Designing a nanobody against an Actinomadura DUF397 protein

The starting design is a nanobody that rests all three of its binding loops (CDRs), and part of its framework, against the target, a DUF397 domain-containing protein from Actinomadura. All structures and effects described here are expectations from a structure prediction model, and real binding may differ.

Target sequence: MGRLRIRSLKVGEDAYRWSAGHVHGPDGADCREVVRIARTGHRGRGLQVTFRPGRGLLVNDGYPMHDGLVWRAADDAPLNLHLPSVVRAVLDAAVERGWDTRSDLDLDGWELLDAVVARLPSAP

Starting nanobody: QVQLVESGGGLVQPGGSLRLSCAASGFTISIYAMGWYRQAPGKQRELVARFFYYAPSYYADSVKGRFTISGDNAKNTVYLQMNSLKPEDTAVYYCNAIDLSKATGTSTKHYWGQGTQVTVSS

The two are predicted to dock like this:
């Protein structure tokens, strides 16, 4: 069982723990990229944002050097889910969609992606 | 410094084949995300293929079954084998590399080669 590395993120007075990376289901099936965010001290799972591969939906397939990578082929704007700035954008986008930061919530990352990208610097 | 040099383009009849090569320097292809794009006159550049090590590589629907991307880590080179070529495949083909440590959406740094022309014509 692969363990994702736990890291910290501070937002004003609030502290969060987060992890990101590639996850497999049983027998190595159901590969996906996942971000997990929870308040420090939260007893449940917190927020889980999942990116599954699909037509024109690219994710890392478990290759360690590309861990955390997601993007849509059409817009060519990849995100590395291991970057703290990207994770902060994920957190903020989830809150904008109604996550109260204190409950467990599962979101489809592709549905959140536009809001995440909008919260990051634009190309000059 | 990152450099990508494409080769193998040319003029070919419909149904023919070409093999494009992209020789990389200044980084190891196994640690960047490598891919091929193309741009036909008057059109936007489009992703054709993206190389994956642990899963089937990505292909645009228009080339699936006809094009194959592969990598040779020893030569630090990525290839695009193009079979059953059609006039619609006529474009400048570009090798692309992305440093995933800096993938931040629209500000992500892409590295591009100079391109190689592929022309499919009777």
């Amino acid at each position: 069982m692969g363990r994702l590395r736990i890291r910290s993120l501070k937002v004003g007075e609030d502290a969060y723990r987060w992890s990101a990376g590639h996850v497999h289901g049983p027998d190595g099936a159901d590969c996906r990229e996942v971000v997990r965010i929870a308040r420090t001290g939260h007893r449940g799972r917190g927020l889980q944002v999942t990116f599954r591969p699909g037509r024109g939906l690219l994710v890392n397939d478990g290759y360690p050097m590309h861990d955390g990578l997601v993007w849509r082929a059409a817009d060519d704007a990849p995100l590395n889910l291991h970057l703290p700035s990207v994770v902060r954008a994920v957190l903020d986008a989830a809150v904008e969609r109604g996550w109260d930061t204190r409950s467990d919530l599962d979101l489809d990352g592709w549905e959140l992606l536009d809001a995440v990208v909008a919260r990051l610097p634009s190309a000059p | 410094q990152v450099q990508l040099v494409e080769s193998g383009g040319g003029l070919v009849q419909p149904g023919g084949s070409l093999r494009l090569s992209c020789a990389a320097s200044g980084f190891t292809i196994s640690i960047y995300a490598m891919g091929w794009y193309r741009q036909a006159p008057g059109k936007q550049r489009e992703l054709v293929a993206r190389f994956f090590y642990y899963a089937p590589s990505y292909y645009a629907d228009s080339v699936k079954g006809r094009f194959t991307i592969s990598g040779d880590n020893a030569k630090n080179t990525v290839y695009l084998q193009m079979n059953s070529l059609k006039p619609e495949d006529t474009a400048v083909y570009y090798c692309n590399a992305i440093d995933l440590s800096k993938a931040t959406g629209t500000s992500t740094k892409h590295y591009w080669g100079q391109g190689t022309q592929v022309t499919v014509s009777s």

Numbering runs sequentially along each chain, without an antibody scheme. CDR1 meets target Tyr63 and Met65, while CDR2 covers Leu58, Trp71 and the stretch from Asp61 to Pro64. CDR3 forms backbone hydrogen bonds with the target strand carrying Pro78 and Asn80, and framework Tyr37 hydrogen-bonds to target Asp76. Every substitution below is in the nanobody.

1. What do Ile98Phe and Thr106Pro do in CDR3? Result: They are predicted to weaken binding greatly. Originally, Ile98 lies against target Pro78, and Thr106 grazes target Ala77, Val117 and the C-terminal tail. The mutant cannot be placed reliably, so there are no new contacts to explain the loss. The starting design remains the current lead.

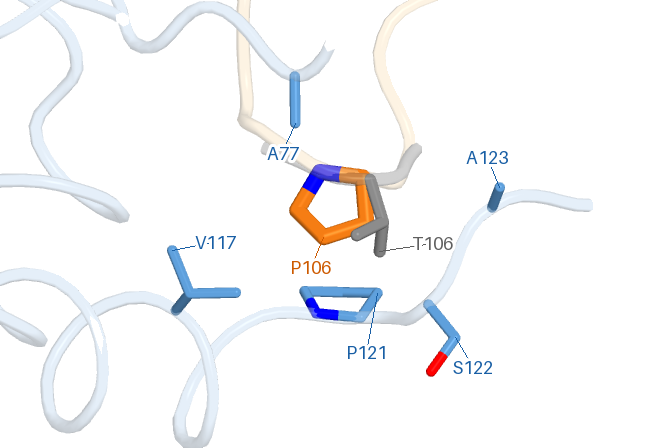
Thr106Pro near Ala77, Val117 and Pro121 to Ala123, with the old side chain gray, the new one orange and target residues blue. Dashes in these pictures mark polar contacts in a single prediction; the text follows the consensus of the predictions, so the two can differ.

2. How does Tyr53Ile in CDR2 fare with Ser107Trp in CDR3? Result: Predicted binding weakens, and both are dropped. Trp107 leans on target Ala123 and Pro124, but Ile53 gives up the tyrosine's contact with target Tyr63. The nanobody shifts and CDR1 loses target Tyr63 and Met65, which may outweigh the added packing.

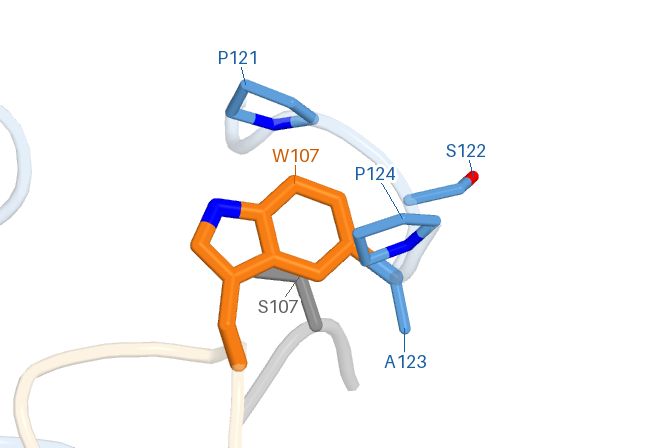
Ser107Trp beside target Pro121, Ser122, Ala123 and Pro124.

3. What if Pro56Met in CDR2 joins Thr106Pro and His110Arg in CDR3? Result: The trio is predicted to strengthen binding and becomes the current lead. Met56 reaches target Leu58, where proline had no steady partner, and Pro106 settles against target Asp75, Ala77 and Val117. His110 only brushed target Asp76, whereas the longer, positive arginine forms a salt bridge with it and a hydrogen bond to its backbone. Any of these may compensate for lost contacts with target Gly62 and Tyr63.

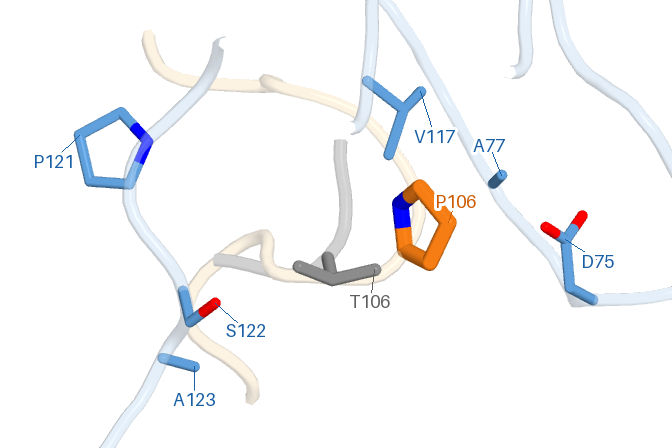
Thr106Pro with target Asp75, Ala77, Val117 and Pro121 to Ala123.

4. What follows from Tyr53Gly with Ile98Phe? Result: Binding is predicted to strengthen, and both are carried forward. Phe98 covers target Pro78, as isoleucine did. Position 53 makes little contact before or after, but neighboring Phe52 gains packing and a backbone hydrogen bond with target His66, perhaps because glycine lets CDR2 adjust. The current lead now contains both substitutions from mutant 1, so their effect appears to depend on context.

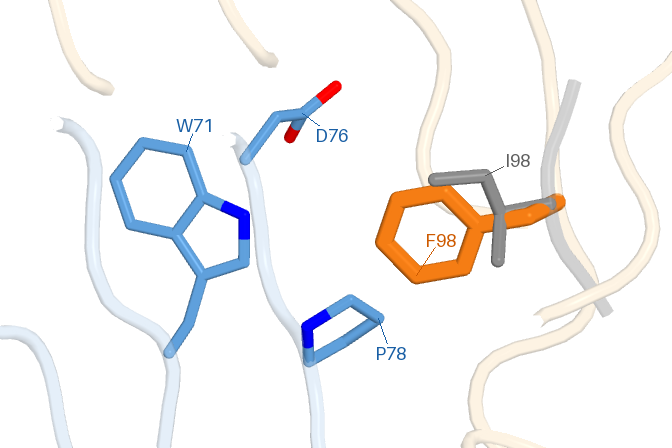
Ile98Phe near target Trp71, Asp76 and Pro78.

5. How do Tyr54Ser in CDR2 and Ser101Ala in CDR3 affect the design? Result: Predicted binding is about the same, so the current lead stays. Ser54 lacks the ring that rested on target Tyr63. Ala101 preserves the hydrogen bond to target Asn80, which comes from the nanobody's backbone and needs no serine hydroxyl.

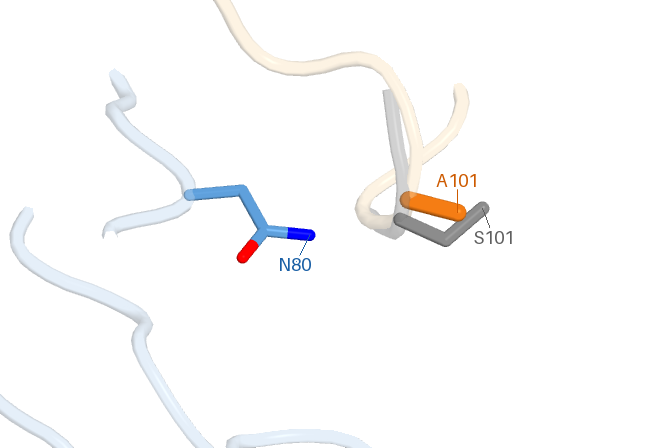
Ser101Ala beside target Asn80.

6. What happens with Leu100Phe and Gly105Arg in CDR3? Result: The pair is predicted to weaken binding sharply and is discarded. Phe100 adds target Trp71 to leucine's contact with Leu69, but Arg105 loses glycine's backbone hydrogen bond to target Pro78, and the nanobody sits differently. The extra bulk may disturb how the loop lines up with the strand.

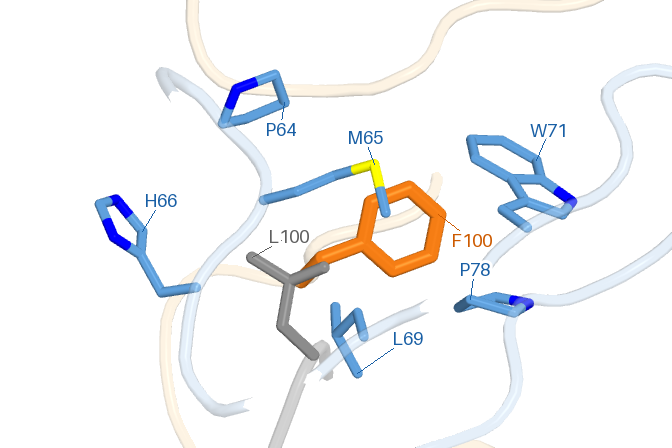
Leu100Phe among target Met65, His66, Leu69, Trp71 and Pro78.

7. And Ser101Ala paired with Thr104Ala, also in CDR3? Result: This mutant is predicted to strengthen binding and takes over as the current lead. Ala101 keeps the bond to target Asn80. Like threonine, Ala104 only skims target Leu79, Leu83, Val86 and Leu120, while nanobody Pro106 gains packing against that Leu120. Removing a hydroxyl beside this hydrophobic patch could help, though neither substitution is tested alone.

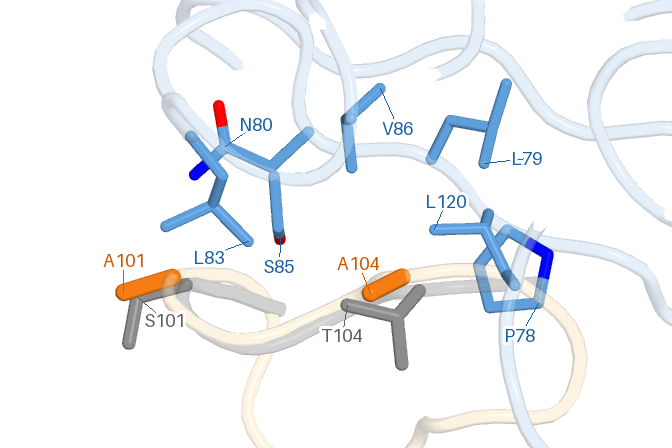
Thr104Ala and Ser101Ala with target Leu79, Asn80, Leu83, Val86 and Leu120.

8. How does CDR3 respond to Ala103Arg, Ala104Tyr and Thr108Tyr? Result: Much weaker binding is predicted, and none is kept. Ala103 lay against target Pro78 and Leu79 and paired with the Asn80 backbone; arginine instead bonds to the backbone of target Asp67. Tyr104 reaches target Asn80 and Tyr108 stays on Pro78, but nanobody Ala101 and Gly105 lose their backbone bonds. The larger side chains seem to pry the loop from the strand.

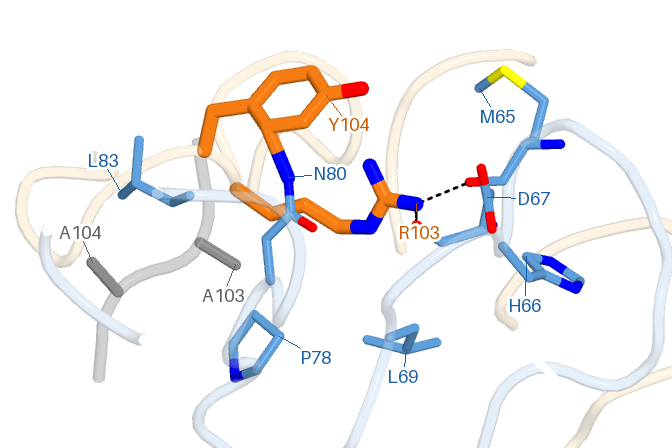
Ala103Arg and Ala104Tyr near target Asp67, Leu69, Pro78 and Asn80.

9. What comes of Ile31Val in CDR1 plus Arg110Tyr? Result: Predicted binding hardly changes, and the current lead stands. Val31 rests on target Met65, which isoleucine was only grazing. Tyr110 keeps the hydrogen bond to the backbone of target Asp76 but, being neutral, loses the salt bridge. That bridge is either dispensable or offset by the valine contact.

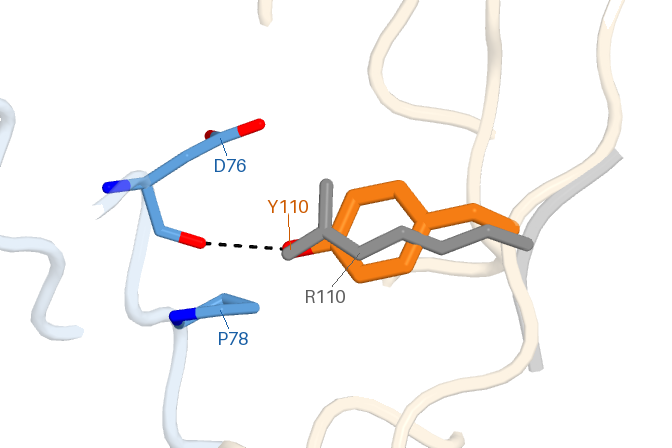
Arg110Tyr beside target Asp76 and Pro78.

10. What is the effect of Gly105Ile with Pro106Tyr? Result: They are predicted to weaken binding greatly and are set aside. Ile105 retains the backbone bond to target Pro78 and adds contacts with Ala77, Leu79 and Val117. Tyr106, however, loses proline's packing on target Val117 and Leu120 and its backbone bond to Ala123. Nanobody Ala101 and Ser107 each lose a hydrogen bond too, suggesting that added packing cannot replace the loop's close fit.

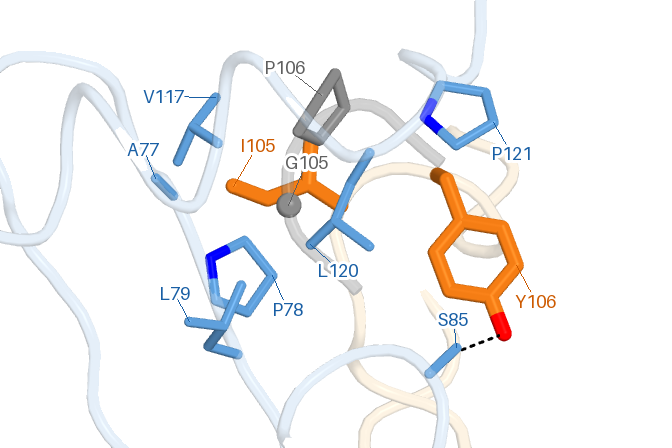
Pro106Tyr and Gly105Ile with target Ala77, Pro78, Leu79, Val117 and Leu120.

11. What about Ala103Ile, Pro106Tyr and Ser107Met together? Result: Binding is expected to weaken, leaving the current lead in place. Tyr106 hydrogen-bonds to target Asp75, and all three new side chains find packing partners. Yet these positions lose their backbone bonds to target Asn80, Ala123 and Pro121, respectively, which is probably a poor exchange.

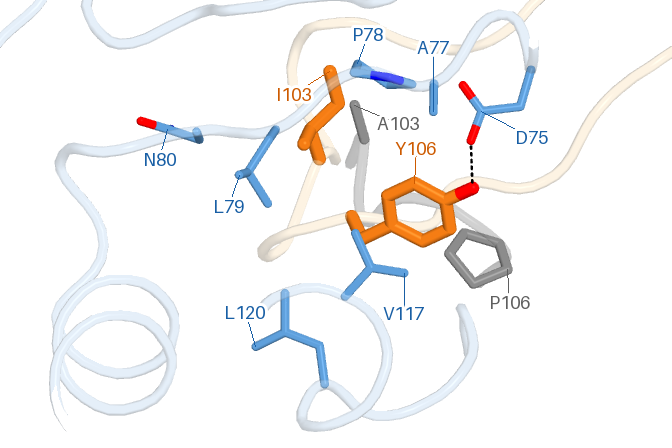
Pro106Tyr and Ala103Ile near target Asp75, Pro78, Asn80 and Val117, with the old nanobody laid onto the new pose.

12. Where do Met56Phe and Ala103Met take the design? Result: Predicted binding weakens, so neither is adopted. Phe56 touches the same target residues as methionine: Leu58, Asp61, His66 and Leu69. Met103 keeps the backbone bond to target Asn80 and extends to Leu69, which nanobody Leu100 no longer covers. The two may compete for space, but the contacts offer no clear explanation.

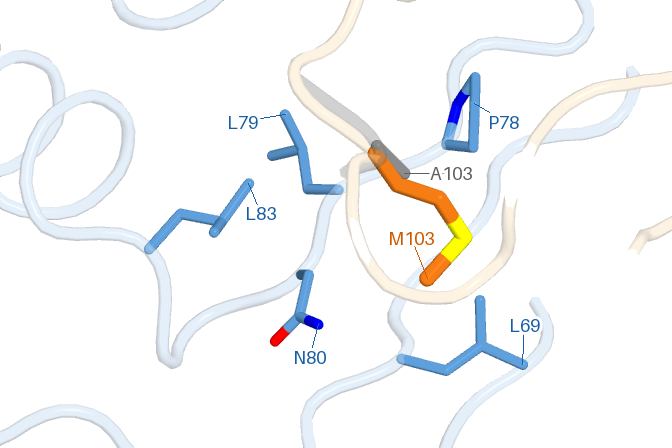
Ala103Met among target Leu69, Pro78, Leu79 and Asn80.

13. How does Tyr32Phe in CDR1 combine with Ser107Tyr? Result: The mutant is predicted to weaken binding and is dropped. Position 32 loses only a faint touch on target Met65. Tyr107 lies against target Ser122 and Ala123 but lacks serine's hydrogen bonds to Pro121, and nanobody Pro106 loses its hold on target Leu120 and Ala123. Disruption at the tail seems the likelier cause.

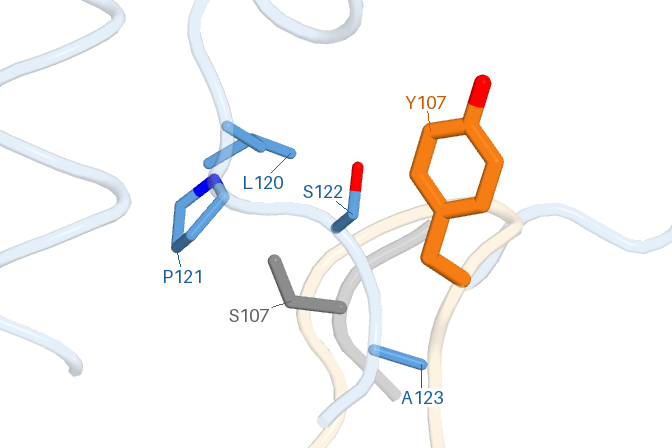
Ser107Tyr beside target Leu120 to Ala123.

14. What do Ile31Asp, Tyr54Asp and Ser107Asn bring? Result: Weaker binding is predicted, and the current lead is unchanged. Neither aspartate finds a steady partner, whereas Ile31 brushed target Met65 and Tyr54 covered Tyr63; charge may suit these largely nonpolar surfaces poorly. Asn107 touches target Ser122 but, although polar, does not reproduce serine's bonds to Pro121.

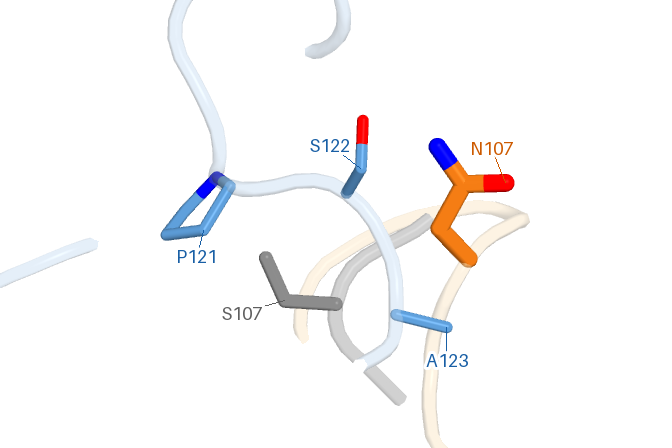
Ser107Asn near target Pro121 to Ala123, with the old nanobody laid onto the new pose.

15. How does CDR2 take Ser57Asn and Tyr58Ile? Result: They are predicted to weaken binding and are not kept. Asn57 loses serine's slight contact with target Leu58. Ile58 retains tyrosine's contacts with target Trp71 and Ala73 and adds Leu58. However, nanobody Leu47 and Arg50 come off target Trp71, and Phe52 off target Leu58, suggesting that the surrounding packing loosens.

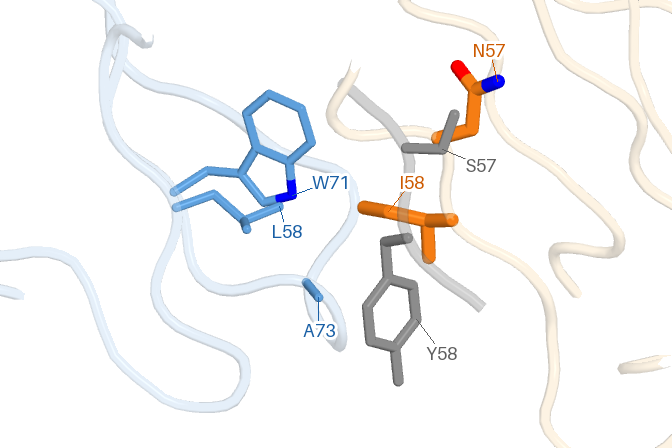
Tyr58Ile and Ser57Asn with target Leu58, Trp71 and Ala73.

The best design overall is mutant 7, predicted to bind far more strongly than the start, with a confidently modelled interface. It carries Tyr53Gly, Pro56Met, Ile98Phe, Ser101Ala, Thr104Ala, Thr106Pro and His110Arg.

Final nanobody: QVQLVESGGGLVQPGGSLRLSCAASGFTISIYAMGWYRQAPGKQRELVARFFGYAMSYYADSVKGRFTISGDNAKNTVYLQMNSLKPEDTAVYYCNAFDLAKAAGPSTKRYWGQGTQVTVSS

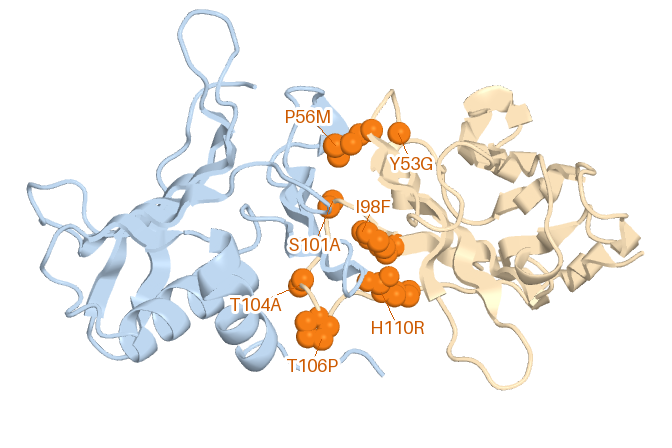
The final complex, with the target pale blue, the nanobody pale orange and side chains that differ from the start as orange spheres.

The predictions favor a CDR3 whose backbone bonds to both the target's Pro78 to Asn80 strand and its tail at Pro121 and Ala123. That fit goes with small nanobody residues at 101, 103, 104 and 105, proline at 106 and serine at 107. They also favor hydrophobic cover: nanobody Leu47, Phe52, Met56, Tyr58 and Leu100 over the target patch of Leu58, His66, Leu69 and Trp71, and Phe98 on target Pro78. Nanobody Tyr37, Arg50 and Arg110 supply polar or positive partners for target Asp76, although a mutant with tyrosine at 110 does about as well.

The predictions argue against enlarging nanobody positions 103, 105 or 107, putting tyrosine at 106, or trading backbone hydrogen bonds for side-chain packing. Since every mutant combines substitutions, these preferences are inferences from recurring patterns.